The target is a bacterial protein with a cupin type-2 domain. Its binding site is made mostly of loops: one carries a Pro-Cys-Pro-Cys stretch, another lies near the C-terminus, and an arginine reaches in from a strand.

Target sequence: MDRPPADTARRYSIADFEQIAGVPCPCGMARRAFQDVPEFPATVHVTSITADAKLHYHKRLTETYYFLECAEGARMQLDDEILPVKPGLCIMIPPGVRHRAIGEMKVLIVALPKFDPSDEWLD

The starting minibinder, 83 residues long: GKSKKEVKEDAEKFVDEIIELARKGDYKGAEEAIEKFEKEMDGSMLYVLQVVELLFEMLKKGKISVEEFEEDLRAMLDYYLSN

Predicted structure:
Amino acid sequence: MDRPPADTARRYSIADFEQIAGVPCPCGMARRAFQDVPEFPATVHVTSITADAKLHYHKRLTETYYFLECAEGARMQLDDEILPVKPGLCIMIPPGVRHRAIGEMKVLIVALPKFDPSDEWLD
Amino acid sequence: GKSKKEVKEDAEKFVDEIIELARKGDYKGAEEAIEKFEKEMDGSMLYVLQVVELLFEMLKKGKISVEEFEEDLRAMLDYYLSN
């Protein structure tokens, strides 16, 4: 059985979000991992939300939020529903669902397919 | 609609204009340019508009310097143009 080629490329990817530079986003600061891994169909984000976002939706993206830290009174709006959020809550937001974060929070976001900043709509 | 190339060029021009106005201290001019861009932009540019609005509010409140404002907008633009 032939061994793989001798190149030493890793067969896994590691991201330490403390070492990823933040990039401004509409509601705060985002650190994004695995954008540059073409075989991975998604991106993984850790986003610090410091400003209330406008209600928006995506035409192609699904975003899954896992809440890491939530200030008191933090909420998510999903269409016409406003929900309190807490660390450990997980919300999957398919295309077409209007959403926004209200209050300060730190959120892990998995965007599928890979995050595309042009896929953000207010209608 | 505009082509992807045209959208990217418009984003570059807008960010350049806002940075220049901010460096001159012309915040009224920057506000007017933001309002004009919002009315005229392609819908795919909402991300760019929202980041400019957020950072400009922080600049006006003294939470970031003009140099930080420029640096942060360039980081956003580089990300936007690459995706």
């Amino acid at each position: 059985m032939d061994r793989p080629p001798a190149d030493t490329a890793r067969r896994y990817s590691i991201a330490d979000f403390e070492q990823i530079a933040g990039v401004p986003c509409p509601c705060g600061m985002a650190r994004r991992a695995f954008q540059d891994v073409p075989e991975f169909p998604a991106t993984v984000h850790v986003t610090s939300i410091t400003a209330d976002a406008k209600l928006h939706y995506h035409k192609r993206l699904t975003e899954t939020y896992y809440f890491l830290e939530c200030a008191e009174g933090a909420r998510m709006q999903l269409d016409d529903e406003i929900l309190p959020v807490k660390p450990g809550l997980c919300i999957m937001i398919p295309p077409g669902v209007r959403h926004r974060a209200i209050g300060e929070m730190k959120v892990l976001i998995v965007a599928l397919p890979k995050f595309d900043p042009s896929d953000e709509w207010l209608d | 609609g505009k082509s992807k190339k045209e959208v990217k060029e418009d984003a570059e021009k807008f960010v350049d204009e806002i940075i220049e106005l901010a460096r001159k201290g012309d915040y009224k001019g920057a506000e007017e340019a933001i309002e004009k861009f919002e009315k005229e932009m392609d819908g795919s540019m909402l991300y760019v508009l929202q980041v400019v609005e957020l950072l400009f509010e922080m600049l006006k409140k003294g939470k970031i310097s003009v140099e930080e404002f420029e640096e942060d907008l360039r980081a956003m633009l580089d990300y936007y143009l690459s995706n």

The binder meets the site mainly through its third and fourth helices. All structures and binding changes here are computed predictions, not measurements. Each design is built on and compared with the best one so far, called the template.

We begin with D72N/Y79R, both in helix 4. The binder's Asp72 rests on the target's Pro24, while Tyr79 touches Val23, Arg32, Phe115 and Pro117. If these swaps are applied, predicted binding falls sharply, and the template stays. No reliable bound structure emerges. One plausible cause is repulsion between the new arginine and the target's Arg32.

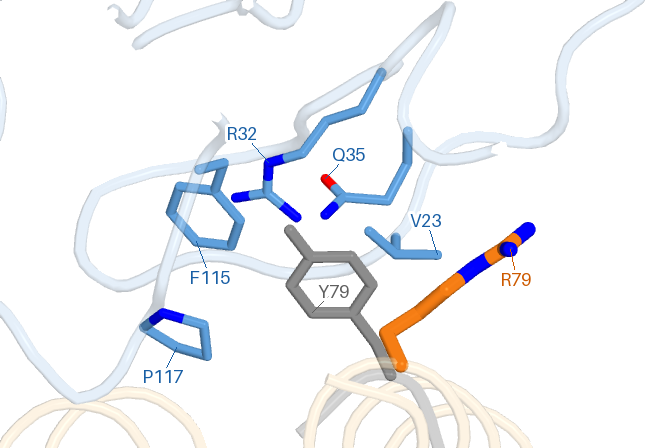
Y79R beside the target's Val23, Arg32, Phe115 and Pro117, with the old side chain gray, the new one orange and target residues blue. Dashes in these pictures mark polar contacts in a single prediction; a bond that most other predictions lack is treated as absent in the text.

L46I/L54F moves to helix 3, where Leu46 lies against the target's Glu120, Trp121 and Leu122, and Leu54 touches Cys27. What this pair produces is tighter predicted binding, and it becomes the template. Ile46 keeps the same partners, while Phe54 spreads across the target's Pro26, Cys27, Gly28 and Ala51. A flat ring probably suits these small residues, though the two swaps' contributions cannot be separated.

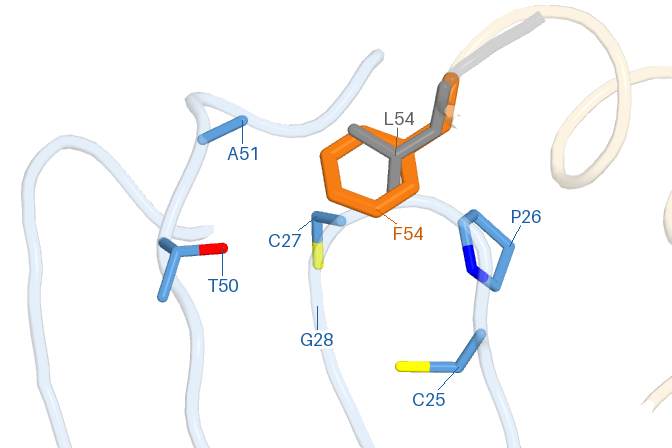
L54F with the target's Pro26, Cys27, Gly28 and Ala51.

V51L/A75V enlarges two binder residues: Val51, seated on the target's Pro24, Cys25 and Pro26, and Ala75, which grazes Val23 and Pro24. For this variant, modelled binding deteriorates, so neither swap is kept. Val75 makes fuller contact and the binder's Tyr80 gains hydrogen bonds, but Leu51 loses Pro26, Leu55 loses Pro24, and Tyr79 leaves Phe115 and Pro117. The extra bulk may shift how the helices sit.

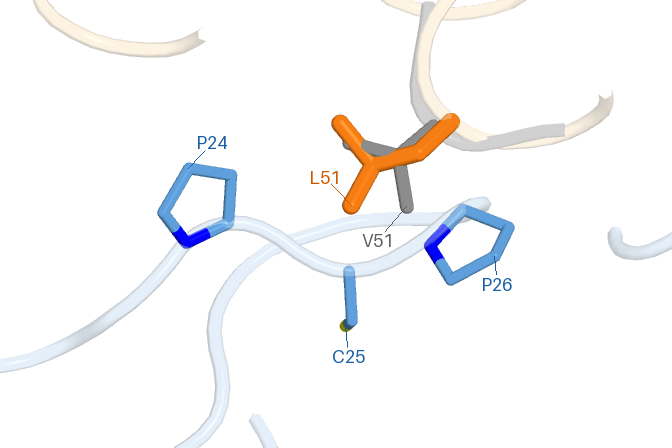
V51L against the target's Pro24, Cys25 and Pro26.

L55F/Y79I replaces Leu55, a helix 3 contact for the target's Pro24, and Tyr79, which spans Val23, Arg32, Phe115 and Pro117. Were the binder to take on both, the expected result would be a loss of binding, so the template stands. Phe55 adds the target's Met29, but Ile79 retains only Val23, and the binder's Val51 slips off Pro24. Crowding at 55 or a poorer fit at 79 could be responsible.

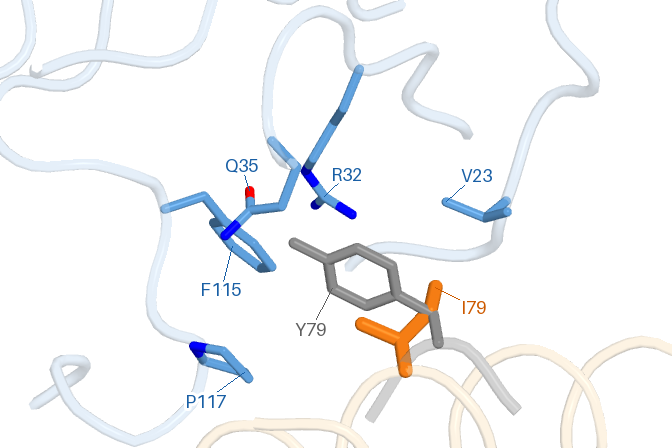
Y79I among the target's Val23, Arg32, Phe115 and Pro117.

Q50R/V51Y alters neighbors in helix 3. Gln50 touches the target's Pro26 and hydrogen-bonds to Glu120, while Val51 covers Pro24 through Pro26. Adding these swaps is predicted to make binding far weaker, and both are dropped. The binder can no longer be placed with confidence. Tyrosine may be too large for the valine's space, and arginine would bring positive charge near the target's Lys54.

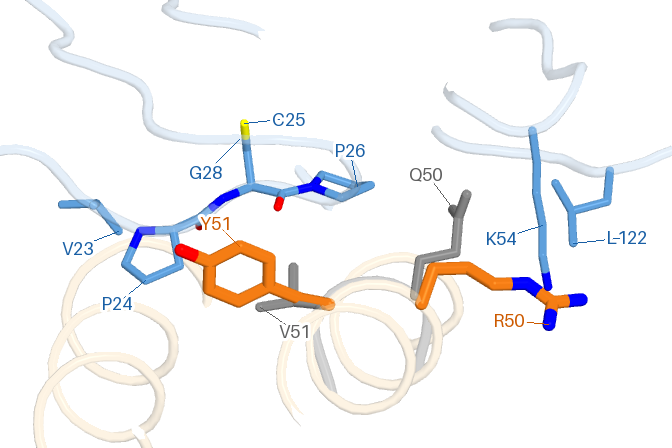
Q50R/V51Y laid onto the template's pose, near the target's Pro24, Pro26, Lys54 and Leu122.

F54W/Y79R exchanges two binder rings: Phe54, over the target's Pro26 to Gly28 and Ala51, and Tyr79, beside Arg32. Here's what the pair does: it greatly lowers predicted affinity, leaving the template in place. There is no dependable structure to inspect, but Arg79 has now featured in two steep declines, strengthening the suspicion of charge repulsion.

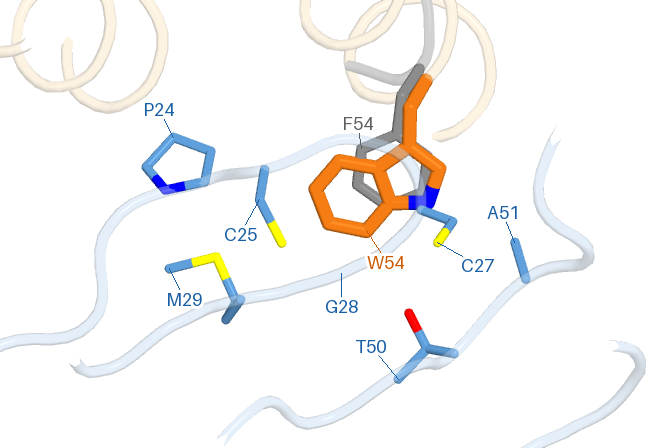
F54W near the target's Cys27, Gly28, Met29 and Ala51.

M76L/Y79E changes helix 4 at Met76, which skims the target's Val23 and Pro24, and Tyr79, which reaches Val23, Arg32, Phe115 and Pro117. If both are applied, predicted binding stays about flat, and the template is retained. Glu79 touches only Val23. Elsewhere, the binder's Tyr47 and Tyr80 gain contacts while Asp72 and Asn83 lose some, so the changes may cancel.

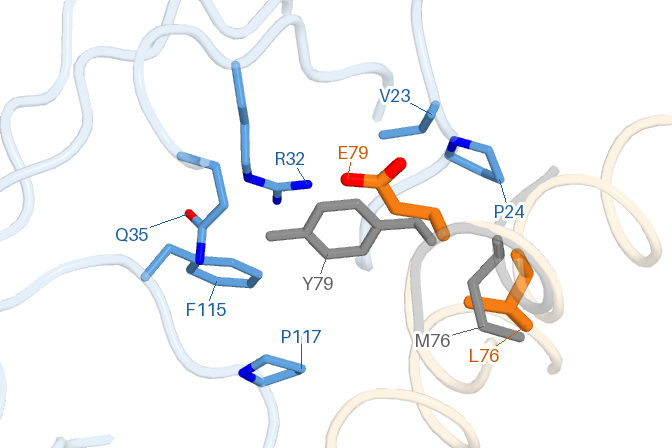
M76L/Y79E with the target's Val23, Pro24, Arg32 and Phe115.

I46Q/F54W replaces Ile46, on the target's Glu120, Trp121 and Leu122, and Phe54, on the patch around Cys27. What it produces is essentially unaltered predicted binding, and it is not carried forward. Gln46 gives up Trp121 and Trp54 gives up Pro26, while the binder's Tyr47 gains Cys25 and Gln50 gains the target's Lys54. Tryptophan seems tolerable here, which again implicates arginine in the F54W/Y79R result.

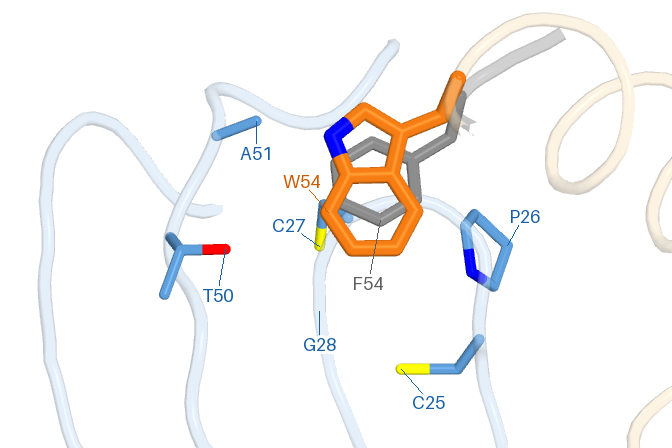
F54W beside the target's Pro26, Cys27, Gly28 and Ala51.

Q50F is a single swap of the glutamine that meets the target's Pro26 and Glu120. For this variant, computed binding worsens, so Gln50 stays. The ring touches the target's Pro26, Lys54 and Leu122 but cannot hydrogen-bond to Glu120. A neutral polar side chain may suit this partly charged neighborhood better, even though it touches less.

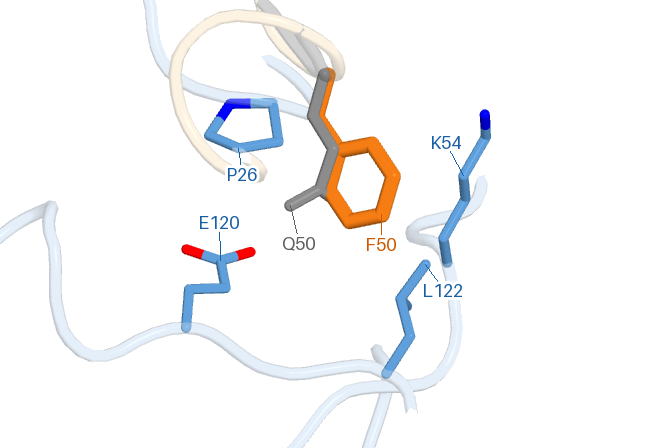
Q50F among the target's Pro26, Lys54, Glu120 and Leu122.

Q50F/N83F repeats that swap and also replaces the binder's terminal Asn83, which hydrogen-bonds to the target's Gln35. Were the binder to adopt both, the prediction is little change, and the template holds. Phe50 sits as before, while Phe83 lies against Gln35, Phe115 and Pro117, and the binder's Tyr79 loses Pro117. Since Q50F alone was unfavorable, the terminal ring's packing appears to compensate.

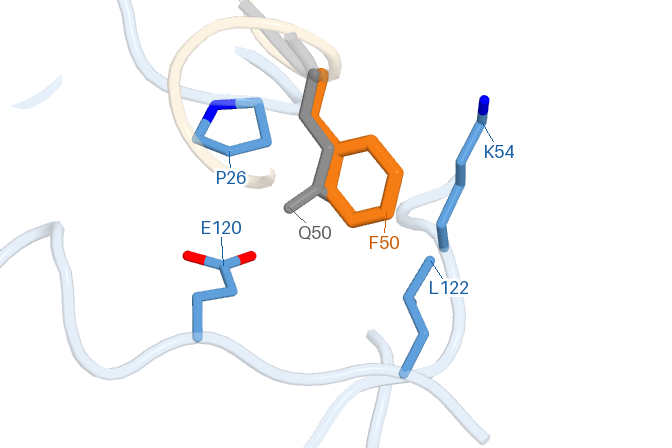
Q50F in the Q50F/N83F design, with the target's Pro26, Lys54, Glu120 and Leu122.

F54Y/N83S adds a hydroxyl to the ring over the target's Cys27 and shortens the residue bonded to Gln35. Adding these swaps should leave predicted binding much the same, so neither is adopted. Tyr54 keeps the ring's contacts and hydrogen-bonds to the target's Thr50, while Ser83 touches Pro117 without bonding to Gln35. One hydrogen bond may simply offset the other.

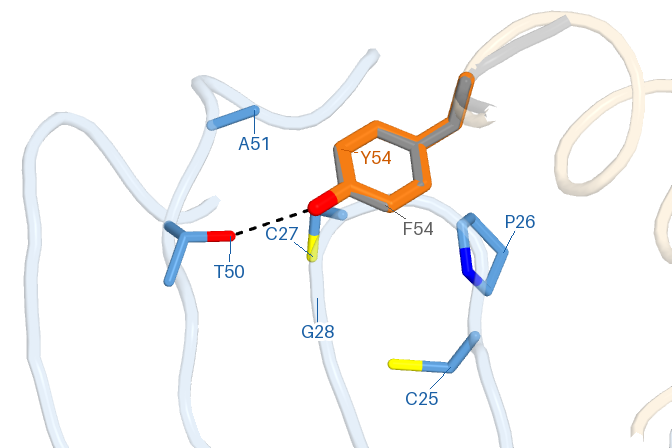
F54Y with the target's Pro26, Cys27, Gly28, Thr50 and Ala51.

L55Q/Y79F makes Leu55, on the target's Pro24, polar and removes the hydroxyl from Tyr79, beside Val23 and Arg32. Here's what that does: it keeps computed affinity about level, and the template is unchanged. Gln55 still reaches Pro24, and Phe79 retains Arg32, Phe115 and Pro117 but loses Val23. The binder's Gln50 also loses its bond to Glu120, suggesting that neither this bond nor the tyrosine hydroxyl is essential.

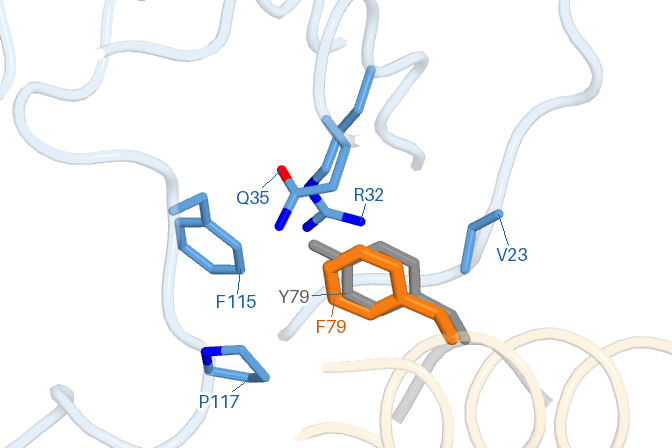
Y79F beside the target's Val23, Arg32, Phe115 and Pro117.

V51D puts an acid where the binder's valine meets the target's Pro24, Cys25 and Pro26. If it is applied, predicted binding drops steeply, and valine stays. No convincing complex forms in the model. The likely reason is that a carboxylate pressed against this nonpolar stretch must shed water without gaining a charged partner.

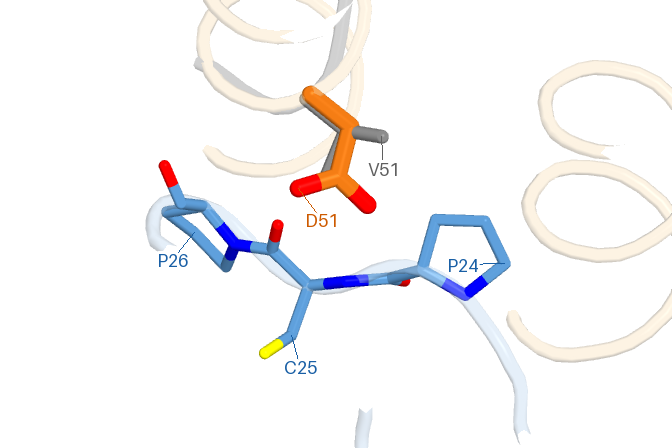
V51D laid onto the template's pose, against the target's Pro24, Cys25 and Pro26.

Y79E, now alone, replaces the ring touching the target's Val23, Arg32, Phe115 and Pro117. What it produces is tighter predicted binding, and it joins L46I/L54F in the template. Glu79 gives up Phe115 and Pro117 but keeps Val23 and forms a salt bridge with Arg32, while the binder's Tyr47 gains Glu120. Charge pairing probably outweighs the lost packing. The bridge was absent alongside M76L, though that residue's faint contacts do not explain why.

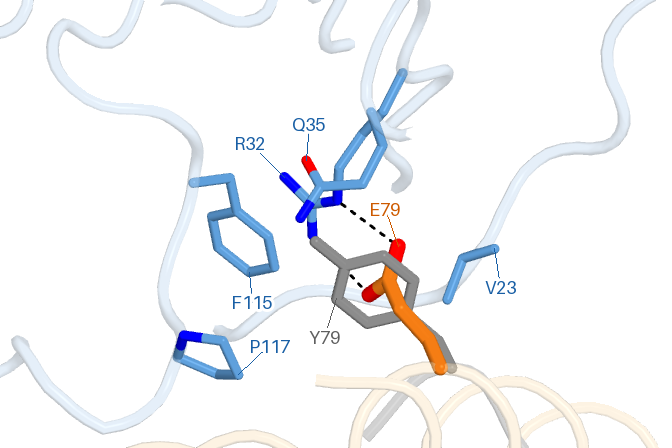
Y79E with the target's Val23, Arg32, Phe115 and Pro117.

S44Q lengthens a binder loop residue that only brushes the target's Pro117, Ser118 and Trp121. For this variant, modelled binding persists roughly unchanged, so serine remains. Gln44 settles against Ser118, but a contact at the rim probably buries too little surface to matter.

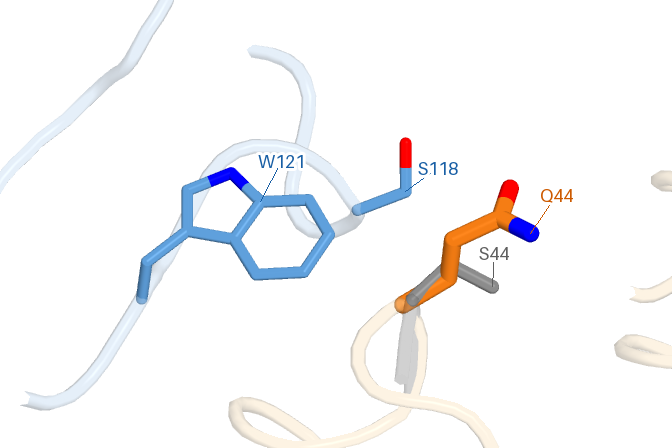
S44Q near the target's Ser118 and Trp121.

F54P/D72S replaces Phe54, covering the target's Pro26 to Gly28 and Ala51, and Asp72, on Pro24. Were the binder to take these on, the expected result would be weaker binding, so they are set aside. Pro54 hardly reaches Pro26, and Ser72 only grazes Pro24. Lost packing is the likely cost, and proline may also distort helix 3.

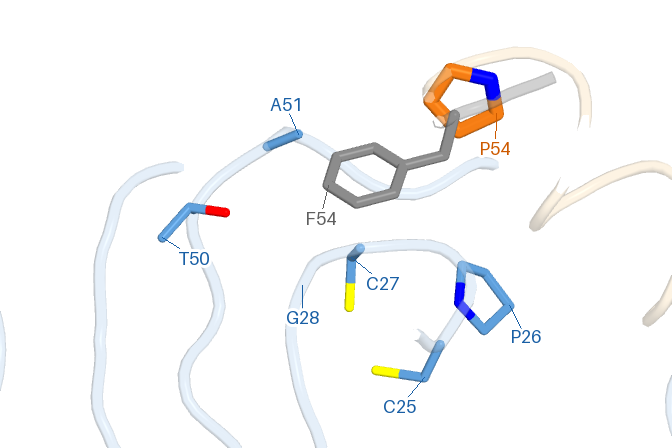
F54P with the target's Pro26, Cys27, Gly28 and Ala51.

Y47H/E79D changes two partners of the target's Arg32. Tyr47, in helix 3, hydrogen-bonds to it while touching Cys25, Pro26, Phe115, Pro117 and Glu120, and Glu79 supplies the salt bridge. Adding this pair is predicted to weaken binding, and the template stays. Asp79 preserves the bridge, whereas His47 bonds to Glu120 but loses Cys25, Arg32 and Phe115. That points toward the smaller ring, although neither swap is tested alone.

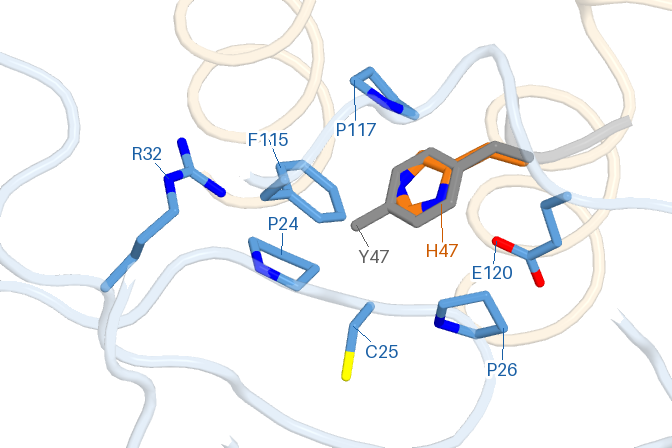
Y47H among the target's Cys25, Pro26, Arg32, Phe115, Pro117 and Glu120.

The best design overall carries L46I/L54F/Y79E. Its interface is confidently modelled, and it is predicted to bind far better than the starting binder.

Final sequence: GKSKKEVKEDAEKFVDEIIELARKGDYKGAEEAIEKFEKEMDGSMIYVLQVVEFLFEMLKKGKISVEEFEEDLRAMLDEYLSN

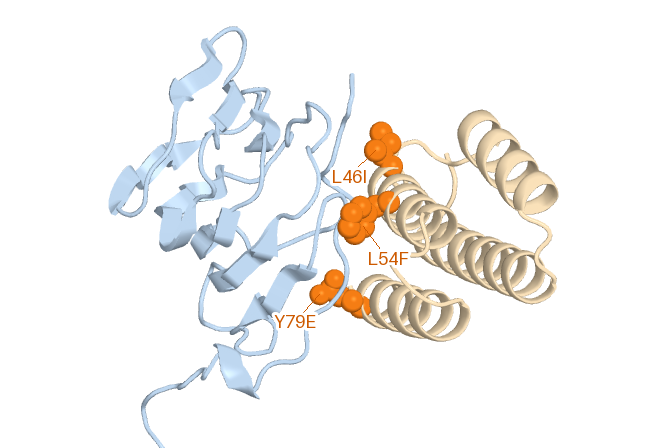
The final complex, with the target pale blue, the binder pale orange and the side chains changed by L46I/L54F/Y79E as orange spheres.

For this target, the predictions favor a helix fitted closely to the loop from Pro24 to Gly28. Binder position 51 suits a compact nonpolar residue such as valine. Position 54 suits an aromatic ring, with tyrosine and tryptophan apparently acceptable in place of phenylalanine. Tyrosine at 47 looks worth preserving because it links that loop to the target's Arg32, Phe115 and Pro117. On helix 4, the favored choice at 79 is a glutamate placed to pair with Arg32. The binder's Glu53 makes another salt bridge, to the target's Lys54, though its value is untested.

Binder positions 44, 46, 55 and 83 appear more forgiving, and glutamine is preferred to phenylalanine at 50. The predictions argue against an acid at 51 and, on the evidence of paired swaps, against extra bulk at 51, proline at 54 and a positive charge at 79 facing Arg32.